Nanobody recognition of an acidic site on a DUF4262 domain protein

A surface crowded with carboxylates is difficult to bind, because each acid that a partner covers gives up water and needs a charge or hydrogen bond in return. This site, on a DUF4262 domain-containing protein from Sphingomonadales, mixed such acids with aliphatic and aromatic side chains that called for a close nonpolar fit. The binder was a nanobody (VHH). All structures and binding effects described here came from computation, not experiment.

Target sequence: MSDTETNTDAPLPGPDPQMAKAIVDHVAEHGCAVVNVPDPGVPDRSFSFSVGFEANVGQPEVLVYGLDKDLAQSIINEVFRQCRDENLELGDGQKINNLIDGYECMARMIDDPRARLTHFGLAAWYLREEQGKVLKRACQIAWPDPETRVYPWEKGCGEDIVEWQIGLYPRGGPK

Starting nanobody: QVQLQESGGGLVQAGGSLRLSCAASGNSVSTYTNGWYRQAPGKEREFVAAIEIGSYTKYADSVKGRFTISRDNAKNTVYLQMNSLKPEDTAVYYCASRRPKYWGQGTQVTVSS

Structure prediction before any mutation:
Amino acid sequence: MSDTETNTDAPLPGPDPQMAKAIVDHVAEHGCAVVNVPDPGVPDRSFSFSVGFEANVGQPEVLVYGLDKDLAQSIINEVFRQCRDENLELGDGQKINNLIDGYECMARMIDDPRARLTHFGLAAWYLREEQGKVLKRACQIAWPDPETRVYPWEKGCGEDIVEWQIGLYPRGGPK
Amino acid sequence: QVQLQESGGGLVQAGGSLRLSCAASGNSVSTYTNGWYRQAPGKEREFVAAIEIGSYTKYADSVKGRFTISRDNAKNTVYLQMNSLKPEDTAVYYCASRRPKYWGQGTQVTVSS
Repeated sequence: MSDTETNTDAPLPGPDPQMAKAIVDHVAEHGCAVVNVPDPGVPDRSFSFSVGFEANVGQPEVLVYGLDKDLAQSIINEVFRQCRDENLELGDGQKINNLIDGYECMARMIDDPRARLTHFGLAAWYLREEQGKVLKRACQIAWPDPETRVYPWEKGCGEDIVEWQIGLYPRGGPK
Repeated sequence: QVQLQESGGGLVQAGGSLRLSCAASGNSVSTYTNGWYRQAPGKEREFVAAIEIGSYTKYADSVKGRFTISRDNAKNTVYLQMNSLKPEDTAVYYCASRRPKYWGQGTQVTVSS
């Protein structure tokens, strides 16, 4: 159902008008926006997610969990640049370099539609408003244990890394 | 188990410099987020600086340009170089590890006017 001036029956609430304008303008100017969401009750833990990847580079939206919000923003912006300029295609198990100095990262697909809706609400809203499409793809950019170089689903990843970097992707490794 | 031991605090005149050290045992400092916090009398503990994965650094606005965090993996030690010190930098400085799950015992820094 499309929105009209008098239609109060929208299926999902959008952001307030000021937030909506800010997101739309930022995506229009830069190609994507990054939204940071602090975890309630866990000081200093947050996730950040993209808005505009599907619309502007035809790739899944991306999420980073458990890093400083400014570092997460830098990571997401660089993934966007690689998608735009270097034809990076985001799929489960895709390795990505140049996001964190000295480390490789890996994309993991978020297959659970509930996890996508819960974490990417503004991205889903944006894609629906701008293109009339349902958000069906999102991924998480996983970062490794800095000491062992393994990911949270692998043997040897530190328990604190596993707890801090909440995984929204299926258990086990990529397909 | 992570154990953290701060050193390098003391009394310094305004405009002076100090270098704080945090020696860690039980993990590599290159492996985890390491940070410095401070608490002045009657105030809440506040963030000062952090060094994260990939040596990404972050500073509180009040110390940017004056303080530098670094680490030496060979010595398993994180440093806070504090330059251009002001009386308002007077506090107990704590190092912390793992966001910050483990705390040191603190080292006093006093900046006289």

Residues were numbered sequentially along each chain, not by an antibody scheme. In the starting model, the binder's CDR1 lay against target Glu147 and Asp160. Its CDR2 covered target Asp68, Asp70, Leu71, Ile100, Tyr103 and Pro146, and its CDR3 reached Asp160 and Trp164. Each mutant was compared with the parent sequence, meaning the best design up to that point.

(1) The T31Y+I53F mutant showed greatly reduced predicted binding. In the parent, binder Thr31 in CDR1 rested on target Glu147, and Ile53 in CDR2 on target Ile100, Tyr103 and Pro146. The mutant could not be placed reliably. Either aromatic ring may have been too bulky, and the parent was kept.

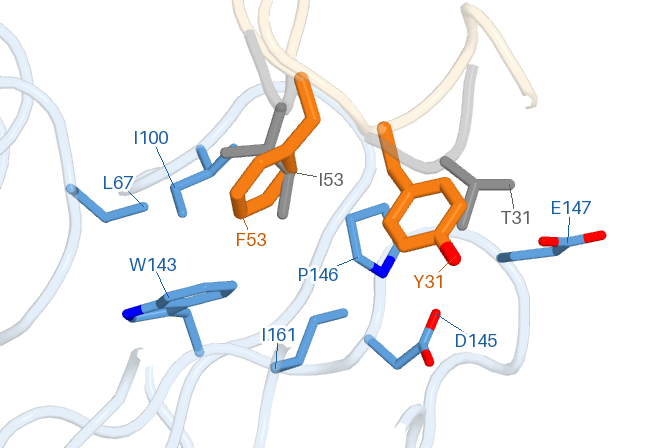
The T31Y+I53F edits near target Ile100, Pro146 and Glu147, with old side chains in gray, new ones in orange and target residues in blue. These views use one predicted model apiece and draw its polar contacts as dashes; the text counts only contacts that most of the models share.

(2) The modelled interface of G54S+Y56H was much worse than the parent's. In CDR2, Gly54 had grazed target Ile100, Asp101 and Tyr103, while Tyr56 lay on target Asp70 and Leu71. No dependable binding geometry emerged, so crowding by serine could not be separated from the effect of a smaller, more polar ring.

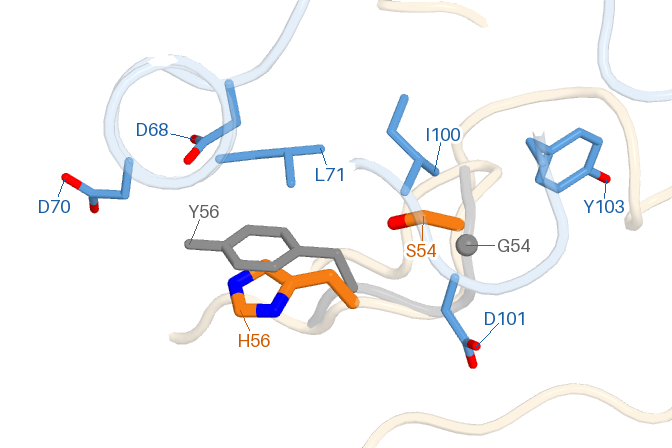
G54S+Y56H laid onto the parent's pose, near target Asp70, Leu71, Ile100 and Tyr103.

(3) Y56R was predicted to hinder binding severely. Arginine might have complemented target Asp70, but the mutant found no convincing pose. The tyrosine's packing against Asp70 and Leu71 apparently mattered more than an added charge.

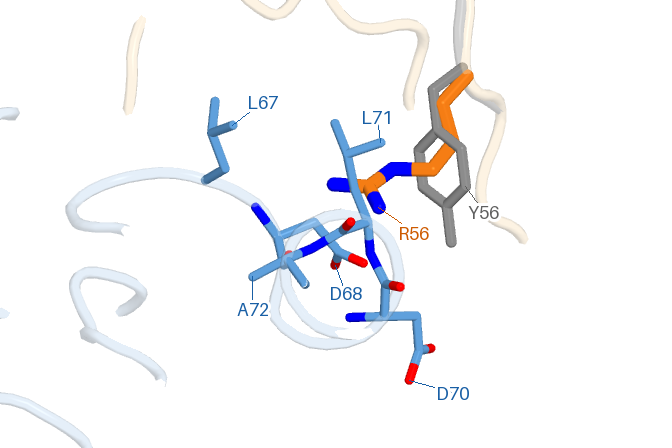
Y56R laid onto the parent's pose, near target Asp68, Asp70 and Leu71.

(4) The I53R mutant showed a large loss of predicted binding, and its placement was uncertain. The edit put a charge where isoleucine had met target Ile100, Tyr103 and Pro146, a largely nonpolar patch that probably could not compensate for stripping water from arginine.

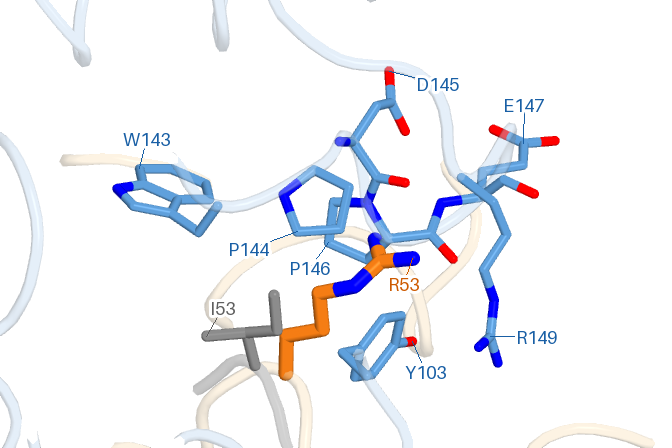
I53R laid onto the parent's pose, near target Tyr103, Trp143 and Pro146.

(5) For R98G+R99N, the computed interface was worse than the parent's. In CDR3, Arg98 had formed a salt bridge with target Asp160, and Arg99 had leaned on target Trp164. The mutant had no trustworthy pose, plausibly because it lost both reach and positive charge.

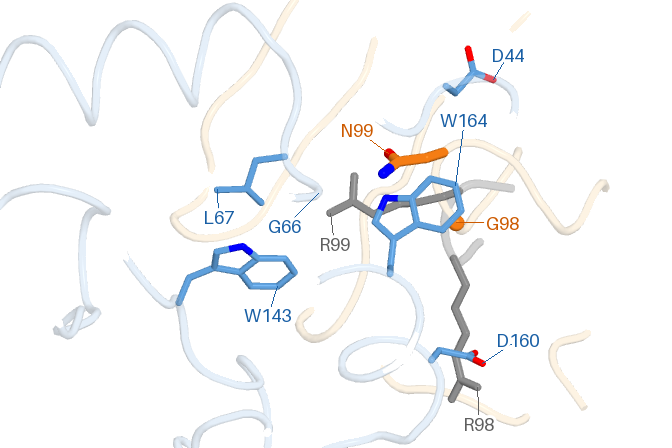
R98G+R99N near target Asp44, Asp160 and Trp164.

(6) Y56L was expected to hinder binding strongly, and yielded no reliable complex. Leucine was hydrophobic enough for target Leu71, but lacked the flat ring that had spanned Leu71 and Asp70. Hydrophobicity alone seemed insufficient here.

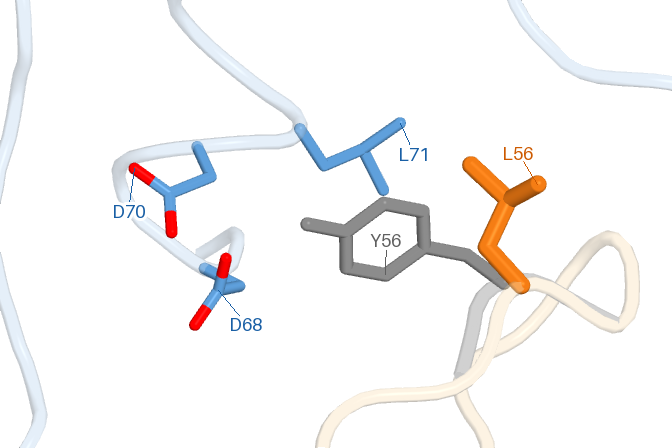
Y56L laid onto the parent's pose, near target Asp68, Asp70 and Leu71.

(7) The Y32E+I53A mutant showed sharply reduced predicted binding. Glutamate replaced a CDR1 ring that had rested on target Asp160, inviting repulsion, and alanine removed most of the side chain covering target Ile100, Tyr103 and Pro146. Either could explain the lack of a credible pose. The starting design remained the parent.

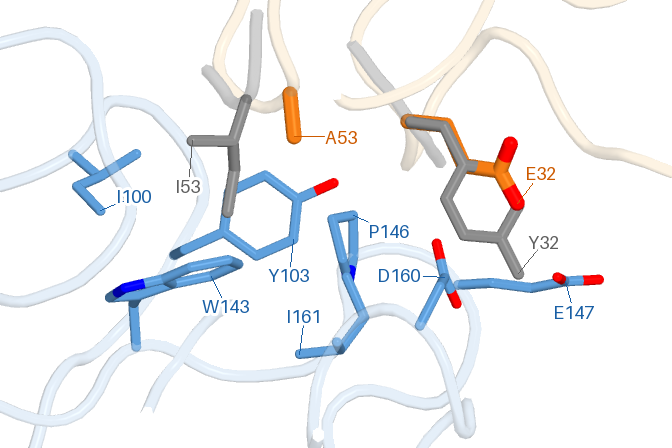
Y32E+I53A laid onto the parent's pose, near target Ile100, Tyr103, Pro146 and Asp160.

(8) The modelled interface of T31R was better than the parent's. Threonine had only packed against target Glu147. Arginine kept that contact, formed a salt bridge with target Asp145 and hydrogen-bonded to the backbone of target Gly156. Binder Lys101 also paired with target Asp160. A long cation appeared well suited to this acidic loop, and the mutant became the parent.

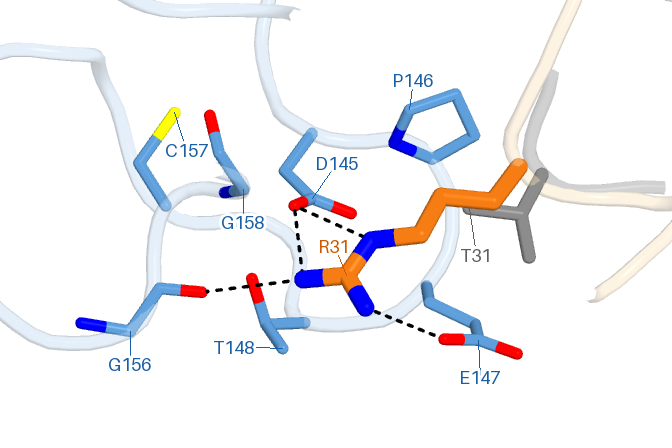
T31R near target Asp145, Glu147 and Gly156.

(9) R31N+I53M was predicted to hinder binding. Asn31 exchanged the arginine's contacts for a hydrogen bond to target Tyr103 and packing on Tyr103 and Pro146. Met53 kept the isoleucine's partners and added target Trp143 and Pro144, while binder Ser28 lost a hydrogen bond to target Glu147. The broader packing may not have repaid the lost salt bridge, though neither edit was tested alone. The parent stood.

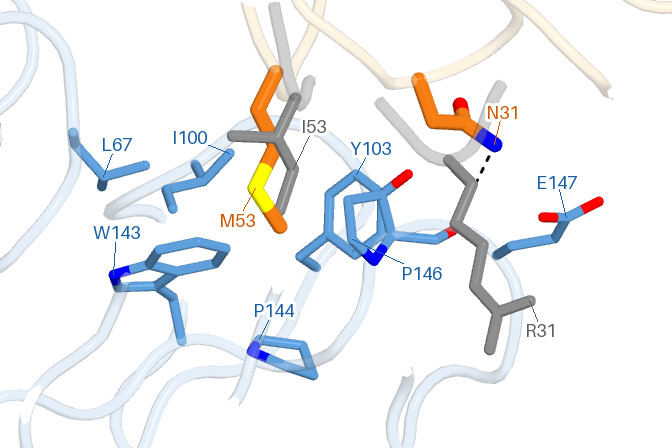
R31N+I53M near target Tyr103, Trp143, Pro146 and Glu147.

(10) The S28R+Y32W mutant showed improved predicted binding. At CDR1 position 28, a hydrogen bond to target Glu147 became a salt bridge. Tyr32 had lain on target Asp160 and Ile161, whereas Trp32 hydrogen-bonded to Asp160 and packed against it and Trp164. Binder Ser30 gained a hydrogen bond to Glu147, and Arg31 traded its Gly156 bond for contact with Ile161. Both edits were carried forward, their separate shares unknown.

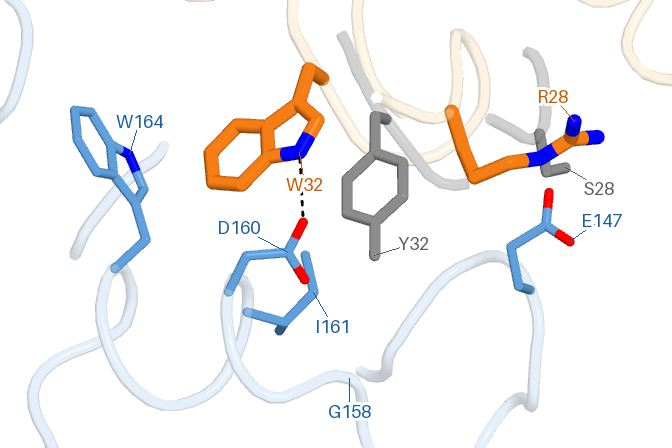
S28R+Y32W near target Glu147, Asp160, Ile161 and Trp164.

(11) The computed interface of Y56F was about equal to the parent's. Phenylalanine lay on target Asp70 and Leu71 as tyrosine had. Given the arginine and leucine results, this suggested that the aromatic ring mattered and the hydroxyl did not. Tyr56 was retained.

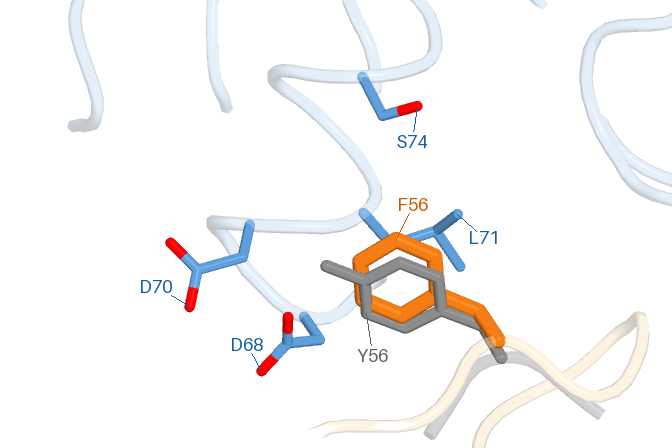
Y56F near target Asp70 and Leu71.

(12) W32F+P100R was predicted to be roughly neutral for binding. Phe32 lost the hydrogen bond to target Asp160 but packed against Asp160, Ile161 and Trp164. In CDR3, where Pro100 had lacked a steady partner, arginine formed a salt bridge with target Asp44, and binder Arg99 bonded to the Asp44 backbone. Gains and losses may have cancelled, and neither edit was adopted.

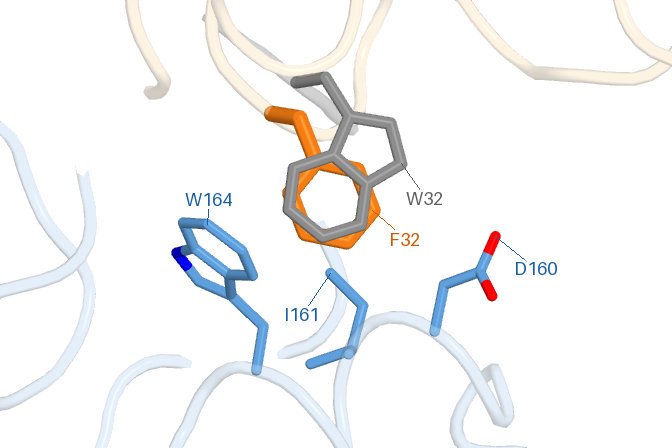
W32F near target Asp160, Ile161 and Trp164.

(13) The K58Y+P100R mutant showed greatly reduced predicted binding. In CDR2, Lys58 had formed salt bridges with target Asp68 and Asp70, while tyrosine only packed against and hydrogen-bonded to Asp68. Arg100 again paired with target Asp44. Its tolerance in the previous mutant cast suspicion on the loss of lysine's charge, although K58Y was never tested alone.

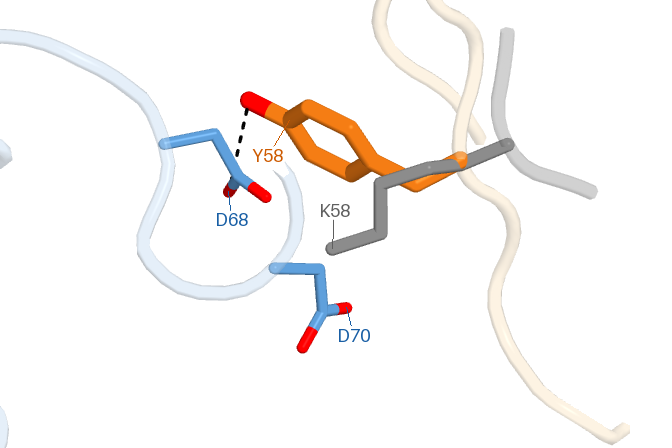
K58Y near target Asp68 and Asp70.

(14) For G54P+P100S, the modelled interface was worse than the parent's. Pro54 pressed on target Ile100, Tyr103 and Pro146, which glycine had at most brushed, and binder Ile53 lost the first two. Ser100, like the proline it replaced, had no steady partner. Displacement of Ile53 may have outweighed new salt bridges from Arg31 to target Glu147 and Asp160. The parent was unchanged.

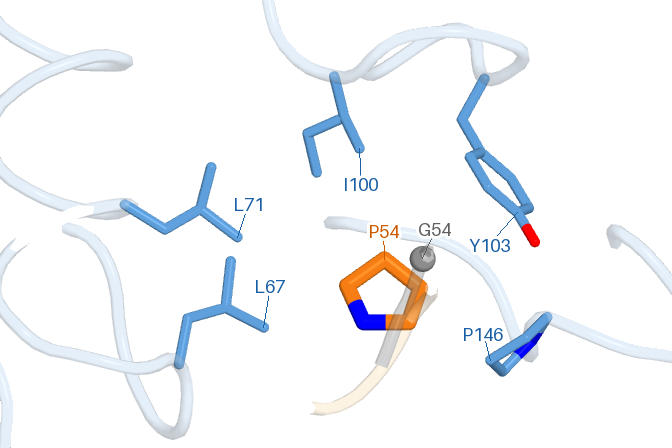
G54P near target Ile100, Tyr103 and Pro146, with the parent laid onto the new pose.

(15) R98K was predicted to help binding. By this stage Arg98 only skimmed target Asp44, and lysine made no lasting contact at all. The edit conserved the positive charge, but the contacts did not explain the gain. This mutant became the parent.

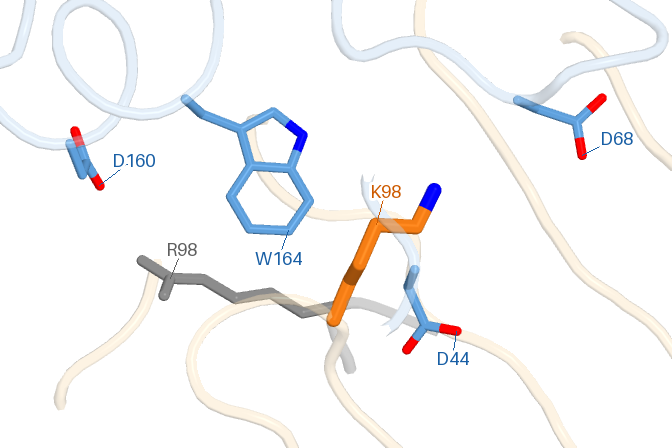
R98K with target Asp44, Asp68, Asp160 and Trp164.

(16) The G54W mutant showed a large drop in predicted binding. Where glycine had made little contact, tryptophan reached target Leu67, Leu71, Ile100, Tyr103, Trp143, Pro144 and Pro146. The nanobody shifted, however, with Ile53 leaving Ile100 and Tyr103, and Trp32 leaving target Ile161. The indole seemingly gained its contacts at the expense of the existing fit, and glycine stayed.

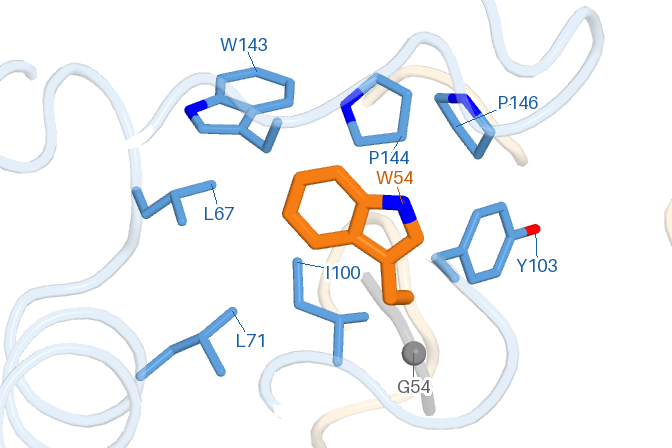
G54W near target Leu67, Ile100, Tyr103, Trp143 and Pro146.

(17) The computed interface of R28P+K101E was worse than the parent's. Pro28 still touched target Glu147 but could not form the salt bridge. In CDR3, Glu101 put a like charge beside target Asp44, which had been the lysine's partner. Binder Trp32 also lost its contacts with target Asp160 and Ile161. Weaker charge complementarity at either position was a plausible cause, and the edits were discarded.

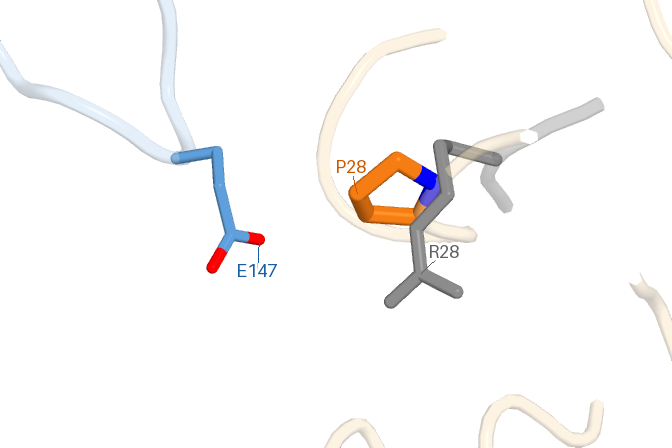
R28P near target Glu147.

The best design overall was therefore mutant 15, carrying S28R+T31R+Y32W+R98K. Its predicted binding was far better than that of the starting nanobody, and its interface was modelled with confidence.

Final nanobody: QVQLQESGGGLVQAGGSLRLSCAASGNRVSRWTNGWYRQAPGKEREFVAAIEIGSYTKYADSVKGRFTISRDNAKNTVYLQMNSLKPEDTAVYYCASKRPKYWGQGTQVTVSS

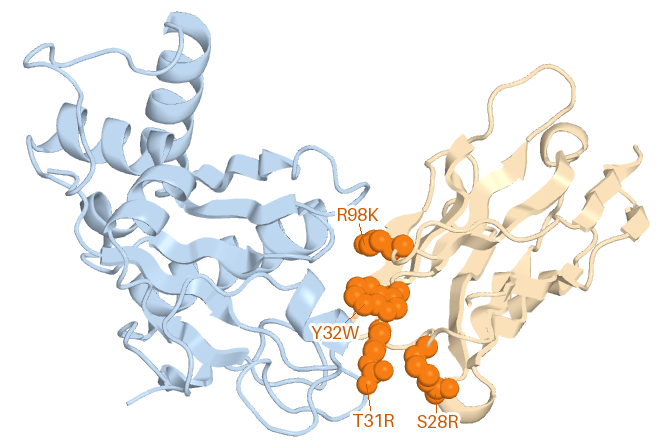
The whole final complex, with the target in pale blue, the binder in pale orange and side chains that differ from the start as orange spheres.

Taken together, the predictions favored long cations facing the target's acids. Binder Arg28 paired with Glu147, Arg31 with Asp145, Lys58 with Asp68 and Asp70, Arg99 with Glu163, and Lys101 with Asp44. Lysine was preferred to arginine at position 98, for no evident structural reason.

The nonpolar contacts appeared to depend on shape. The models favored isoleucine at binder position 53 against target Ile100, Tyr103 and Pro146, with glycine beside it at 54. They favored tyrosine or phenylalanine at 56 over target Asp70 and Leu71, and an aromatic ring at 32 against target Asp160, Ile161 and Trp164. They disfavored arginine at 53 or 56, leucine at 56 and bulk at 54. On the less direct evidence of paired edits, they also argued against removing the interface's positive charges or adding acids opposite the target's own.